# Design review: a minibinder against a DUF3168 domain

The target was a DUF3168 domain-containing protein from Rhizobiaceae.

Target sequence: MTLTPSLDLQDMIYRRLISDETITWPVFDRSPDNQPTSPVGYIEFGPEDIQEDDDECITGTNHQFQVDLYRNQDGMADLKQQMGLVKQSLHNYPGELTDNALHSIRYIRSTVVKEPDGINYHGVVQFEALVESDIS

Starting binder: SDEEQLEWMLDMIEALIEQVKKIKDPEEAADQLKAVMKFIEESDDKDDDDVKKLFKEVKKMYKEAKEEVRRERRRR

The two are predicted to dock like this:
Amino acid sequence: MTLTPSLDLQDMIYRRLISDETITWPVFDRSPDNQPTSPVGYIEFGPEDIQEDDDECITGTNHQFQVDLYRNQDGMADLKQQMGLVKQSLHNYPGELTDNALHSIRYIRSTVVKEPDGINYHGVVQFEALVESDIS
Amino acid sequence: SDEEQLEWMLDMIEALIEQVKKIKDPEEAADQLKAVMKFIEESDDKDDDDVKKLFKEVKKMYKEAKEEVRRERRRR
């Protein structure tokens, strides 16, 4: 099966994060619903915004995506540390996709937001990836 | 509640186990399994009997992945 740019990119990011030894939190591709209070941290994929980017230098798609990190209020220092390590793991990472070509992947920004439950914290590390594909 | 927290923890561990079963590279699987073991060990639920059963499964999977890595290195 040929991977679409978005799926190909997510697969590469997943494999990078689980193999980077500085990333010690588990990475989910699908986490359970109903996030209760938890003293432990975990990582999952957040929303992605995709735009066609057919200019002189890059043909393909521009993917603005985020990596989500969750930790309850007792682990804020660990959360901030893992967010920094996720940034370092992916910023300018020279990864290879399976069915598409990764032109670049760059860190944009980090944010920490208290969840509506008042207990959990949501760390967001945002990136931009430029992907070239044969799919128009 | 403590029961809701335990149920969530069990669901999380099960999801991670299912994900690892799909990982083809044994070194990548071992790395993720190490993170899963840490996730369990740091939890408040690590002494629960059902969580202990899942931890044993994760540890067995980890040992099998590490053994496969050694077999692959020997073939090279």

All structures and binding outcomes here came from computation rather than experiment.

## The two helices and their adjoining loops

In the mutant with Q19->L and D44->P, the binder's predicted hold on the target was much weaker than that of the reference, the best design so far (here the starting binder). Q19, on binder helix 1, had hydrogen-bonded to the backbone of target V27 and D29 and rested against F28 and D29. D44, in a binder loop, had only grazed target P39. Leucine cannot make side-chain hydrogen bonds and proline restricts the backbone, but the mutant had no reliable pose to show which mattered.

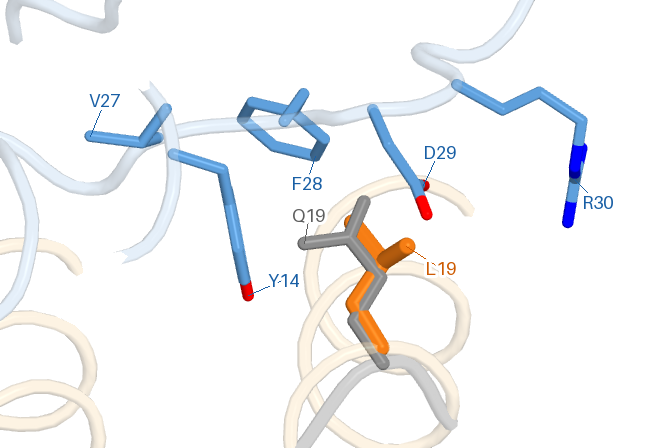
Q19->L overlaid on the reference pose near target V27, F28 and D29, with the old side chain gray, the new one orange and target residues blue. Each close-up shows one of several predicted models, with close polar atoms joined by dashes; the text goes by what most predictions agree on, which may be fewer bonds.

The mutant carrying E4->P and D31->E was predicted to engage the target far less strongly than the reference did. E4, early in binder helix 1, had made no consistent contact, and D31, on helix 2, had only brushed target I18 and S19. Again the binder could not be placed with confidence. Proline may have disturbed the first helix, although the longer acid at 31 could also have contributed.

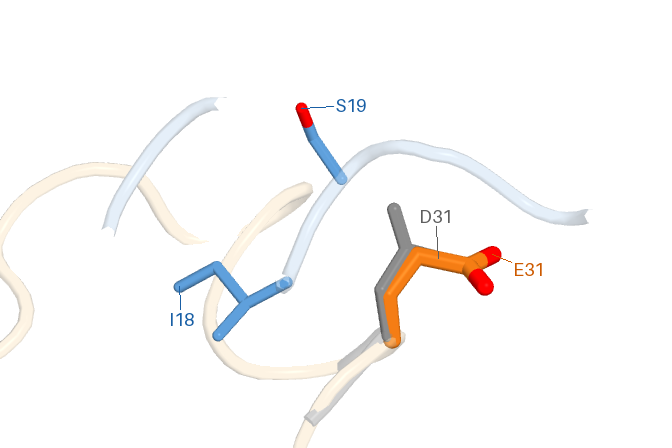
D31->E overlaid on the reference pose beside target I18 and S19.

The binder was next changed by E28->F, and a large loss of predicted binding followed. E28, on binder helix 2, had lain against target R15 and I18 and formed a salt bridge with R15. Phenylalanine kept the packing and reached S19, but could not pair with the arginine. Elsewhere, binder Q19 gained contact with target Y14, and binder K38 stopped packing against target T24. A bulky, neutral ring appeared to be a poor substitute for an acid at this charged site.

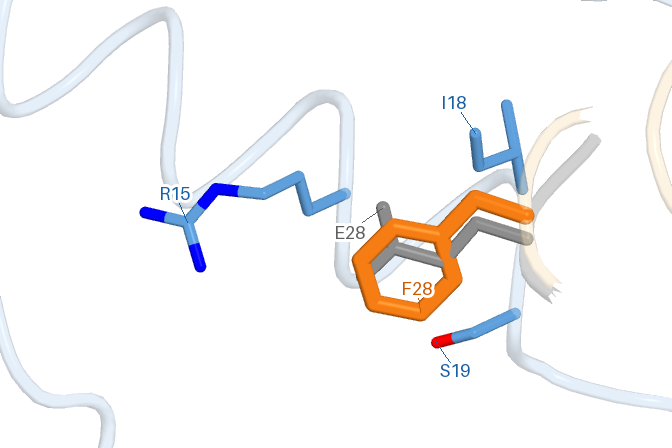
E28->F beside target R15, I18 and S19.

With Q19->A and F39->Y introduced, binding was predicted to weaken sharply. Binder F39, on helix 2, had sat against target P26, V40, G41 and Y42. The mutant adopted a different pose, with Y39 against target P36 and P39, and A19 against T24, W25 and P26 instead of the V27 to D29 stretch. Either the lost hydrogen bonds at 19 or a hydroxyl added to a largely nonpolar contact could have displaced it.

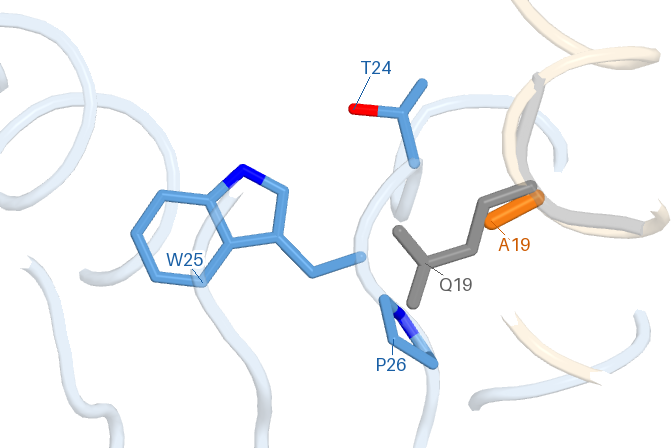
Q19->A near target T24, W25 and P26, with the old binder overlaid on the new pose.

## Helix 2 and the surface around target I18

With D31->E and Q32->E built in, the binder was modelled as a far looser partner. Binder Q32 had leaned on target I18 and hydrogen-bonded to the V27 backbone. The pose changed, leaving E31 without a steady contact and E32 near the like charge of target D78. A charged glutamate lacks glutamine's hydrogen-bond donor, which might explain the move, but the two edits were not separated.

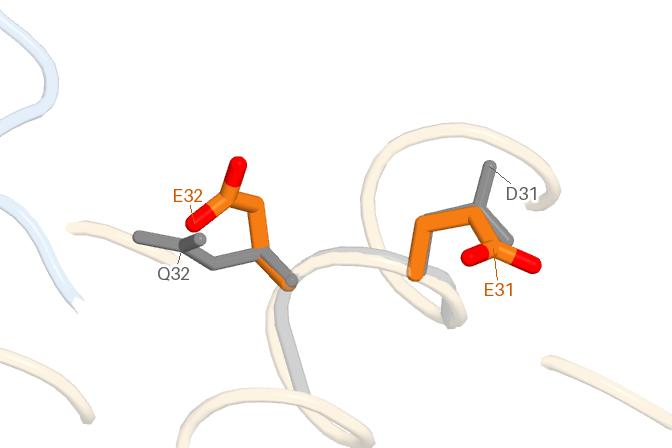
Q32->E and D31->E, with the old binder overlaid on the new pose and no target residue near enough to be drawn.

In the mutant with I23->L and Q32->F, the predicted hold was much weaker, and no dependable pose emerged. I23, in the loop between the binder's first two helices, had rested on target Y14. Leucine changed its shape, while phenylalanine put a large ring where Q32 had bonded to the target backbone. Both mutants that replaced Q32 thus lost the original pose, which suggested a role for its amide without isolating it.

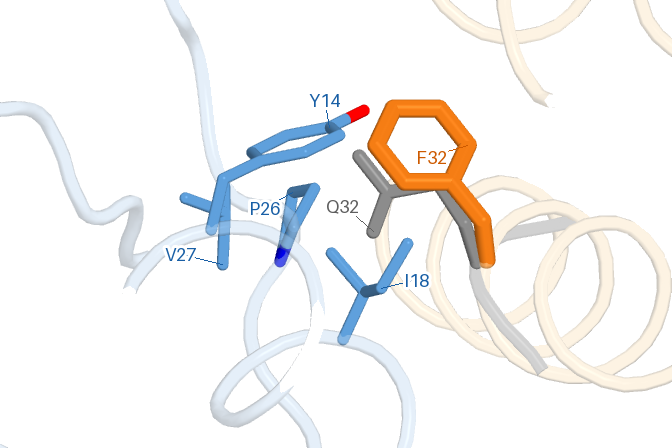
Q32->F overlaid on the reference pose among target Y14, I18, P26 and V27.

The E28->R mutant was predicted to engage the target less strongly than the reference did. Arginine still packed against target R15 and I18, but the salt bridge gave way to two neighbouring positive charges. Together with E28->F, this suggested that an acid suited the position. Charge could not be the whole explanation, since the neutral ring had fared worse than arginine.

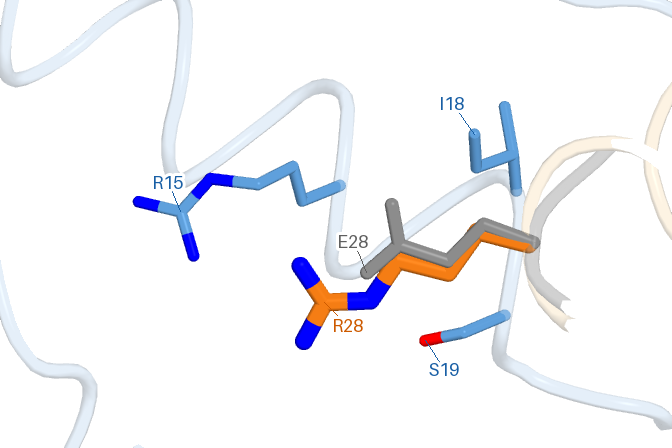
E28->R beside target R15, I18 and S19.

The binder was then changed by D31->N and K38->N, and predicted binding improved. Where D31 had made only glancing contact, N31 hydrogen-bonded to the backbone of target S19, plausibly because an amide can donate a bond that a carboxylate cannot. Further along helix 2, N38 gave up the hydrogen bond K38 had made to target T24 and scarcely reached it. Binder I23 shifted from target Y14 to I18, and binder E27 came near the like charge of target E21. Neither edit could be credited alone, and both were carried into the new reference.

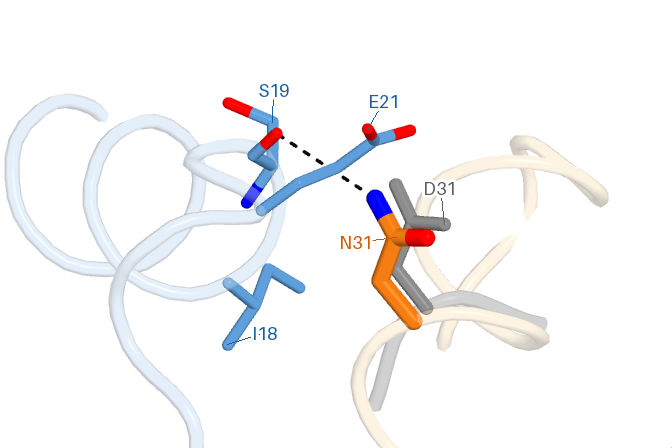
D31->N beside target I18, S19 and E21.

## Helix 1 along target F28

With A15->T introduced, binding was predicted to strengthen. In the reference, A15 on binder helix 1 had only skimmed target F28 and R30, whereas threonine packed against the F28 ring. Its slightly larger, branched side chain probably filled space that alanine had left open. This edit was kept, and the mutant became the reference.

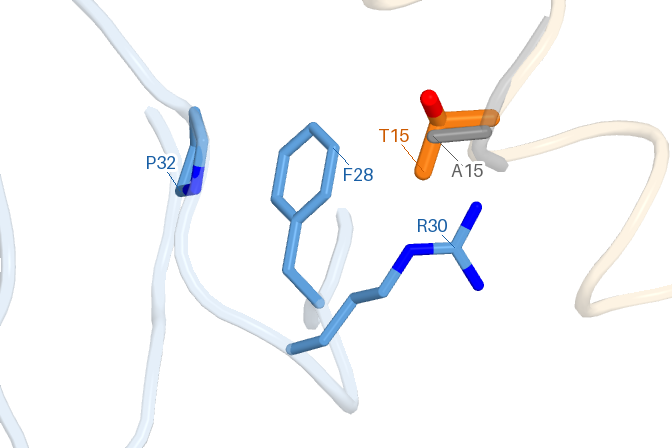
A15->T beside target F28, R30 and P32.

With M12->R built in, the binder was modelled as a looser partner. M12, about one helical turn before T15, had lain across target F28, P32 and Y42. Arginine retained the first two contacts and lost Y42. A likely cost was placing a positive charge on a patch of rings that had accommodated a flexible, neutral methionine.

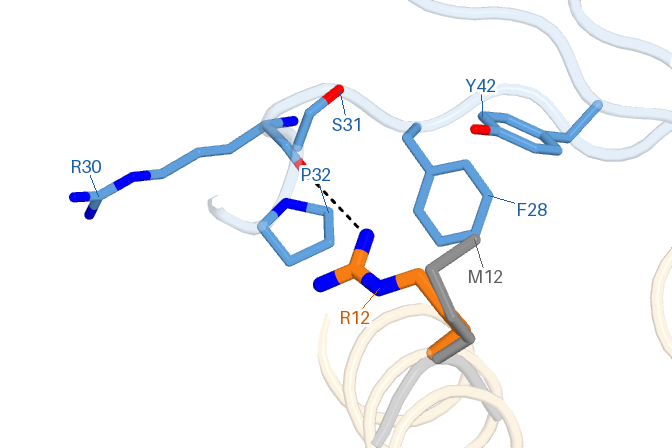
M12->R among target F28, P32 and Y42.

In the mutant with M12->Q and Q19->E, the predicted hold was essentially unchanged, and the reference stayed as it was. Like arginine, binder Q12 touched target F28 and P32 but missed Y42, so losing that contact did not always mean a net penalty. Binder Q19 had by now been hydrogen-bonding to target Y14 as well as the V27 and D29 backbone. E19 bonded instead to the backbone of D29 and R30, while still resting on F28 and D29. Both edits may have been harmless, or their effects may have cancelled.

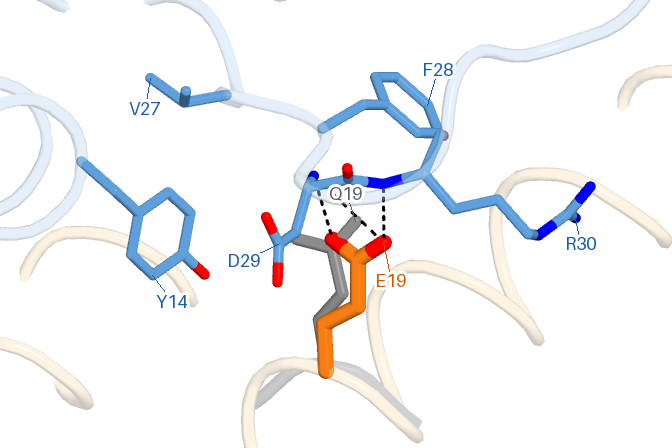
Q19->E beside target Y14, V27, F28, D29 and R30.

The mutant carrying L16->I and E18->Q was predicted to engage the target far less strongly than the reference did. On binder helix 1, I16 touched target P26 and F28 just as leucine had, and neither residue at 18 made a lasting contact. The losses lay elsewhere: binder T15 left target F28, Q32 left target I18, and D44 left target P39. Isoleucine's branching near the backbone might have shifted how the helices sat, but the contacts at the edited positions did not explain the size of the drop.

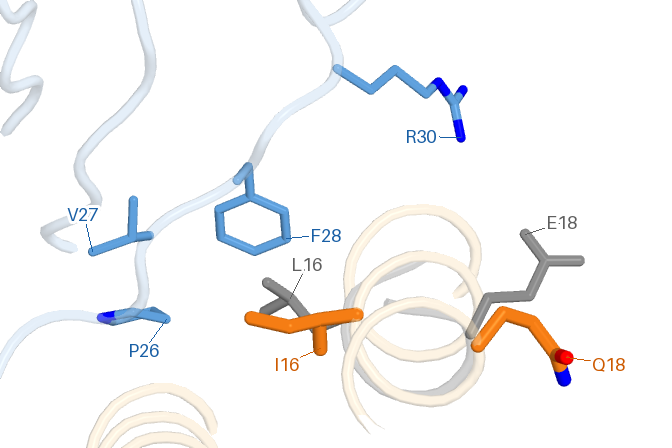
L16->I and E18->Q, shown with target P26, V27, F28 and R30.

## Both helices around the target's W25 to P32 loop

The binder was changed by N31->S and A35->I, and predicted binding declined. In this reference, N31 had bonded to the backbone of target I18 and touched E21, while the shorter serine made no steady contact. Binder A35, on helix 2, had fitted against target W25 and P26, and isoleucine added T24. However, binder Q32 switched its hydrogen bond from the target's V27 backbone to that of I18, E28 stopped packing on target R15, and F39 lost target Y42. The extra bulk may have nudged helix 2 out of place, though the loss of N31 could equally have mattered.

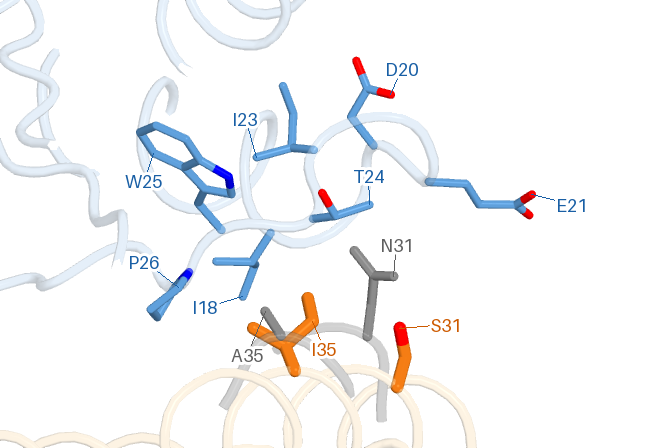
A35->I and N31->S beside target I18, E21, T24, W25 and P26.

With Q19->K and F39->L introduced, binding was predicted to fall steeply. Binder K19 formed a salt bridge with target D29 but lost glutamine's hydrogen bonds and packing. L39 kept target P26 and V40 but no longer reached Y42. Binder E28 also gained target S19, while M12 lost target P32. The new charge pair evidently did not offset the other changes, among which the missing ring at 39 was one plausible cost.

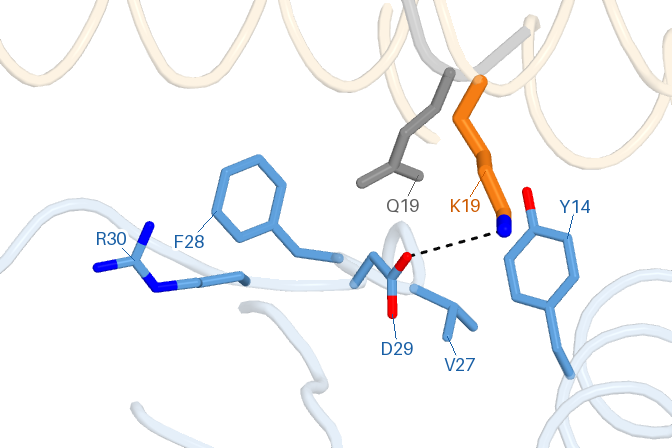
Q19->K beside target Y14, V27, F28, D29 and R30.

With M12->L and D25->E built in, the binder was modelled as a much looser partner. Of methionine's three target contacts, F28, P32 and Y42, leucine kept only F28, and binder W8 also lost target Q35. In the binder loop, both acids at 25 only grazed target R15. The contacts therefore pointed toward position 12, where unbranched methionine, arginine and glutamine had all reached P32. Reach and shape may have mattered more than hydrophobicity alone.

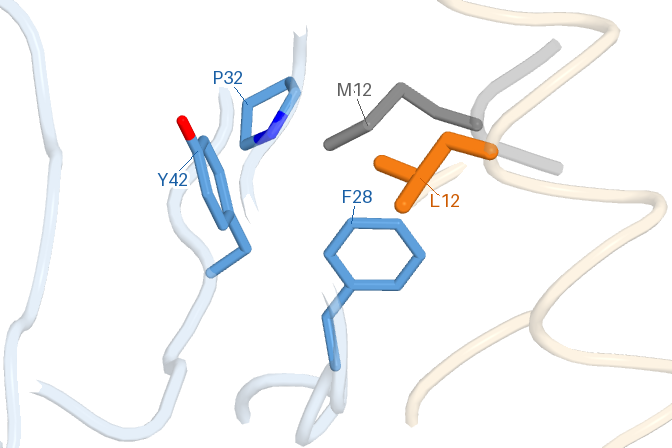
M12->L beside target F28, P32 and Y42.

In the mutant with Q19->G and E28->D, the predicted hold was stronger. Binder G19 lost all of glutamine's hydrogen bonds and only skimmed target Y14 and D29. D28 kept the negative charge and packed against target I18 and S19, but made no salt bridge to R15. Meanwhile, binder K22 formed a salt bridge with target D29, I23 regained target Y14, and D44 settled against target S38. The smaller side chains may have let their neighbours fit more closely, although neither edit was tried alone. Both were kept, so neither the Q19 hydrogen bonds nor the R15 salt bridge had been indispensable.

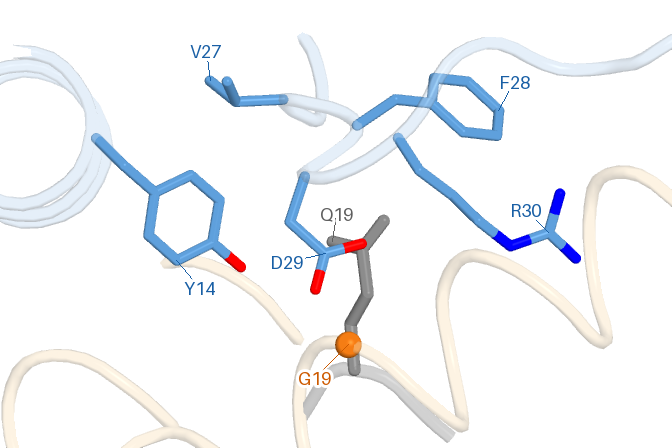
Q19->G beside target Y14, V27, F28, D29 and R30.

## What the target favored

The best design combined A15->T, Q19->G, E28->D, D31->N and K38->N. It had a confidently modelled interface and was predicted to bind far better than the starting binder.

Final binder: SDEEQLEWMLDMIETLIEGVKKIKDPEDAANQLKAVMNFIEESDDKDDDDVKKLFKEVKKMYKEAKEEVRRERRRR

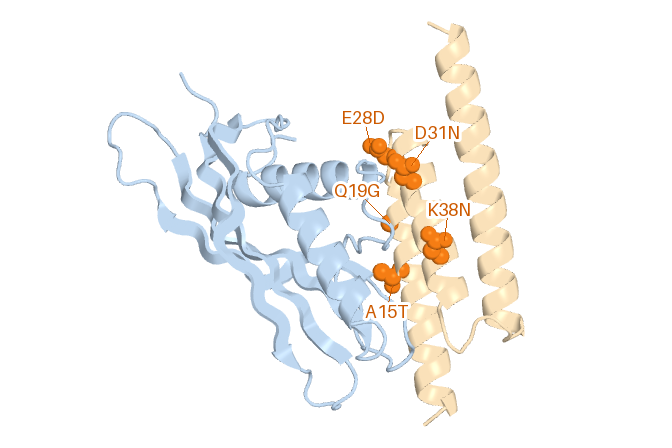
The whole final complex, with the target pale blue, the binder pale orange and side chains that differ from the start as orange spheres.

The predictions favored close, largely nonpolar coverage of target P26, F28, P32 and Y42. On binder helix 1, that meant a long, neutral, unbranched side chain at 12, leucine at 16 and threonine at 15, the only gain traced to a single edit. On helix 2, it meant a small alanine at 35 against target W25 and P26, and phenylalanine at 39 against P26, V40 and Y42. The preferences at 16, 35 and 39 rested on paired edits. Binder Q5, W8 and M9, which were never varied, extended the interface over target N34 to T37 and V40.

Among polar contacts, the predictions favored glutamine at binder 32, bonded to the target's V27 backbone, and an acid at 28 near target R15 and I18. N31 arrived together with N38 but kept no steady contact in the final model. Position 19 could be as small as glycine, at least alongside D28. The final salt bridges joined binder K22 to target D29 and binder E42 to target R71.

The clearest things to avoid were phenylalanine or arginine at binder 28 and arginine at 12. Prolines at 4 and 44, glutamate at 31, replacements for Q32 or F39, and branched substitutions at 12, 16 and 35 appeared only in paired mutants with weaker predicted binding, and so also warranted caution.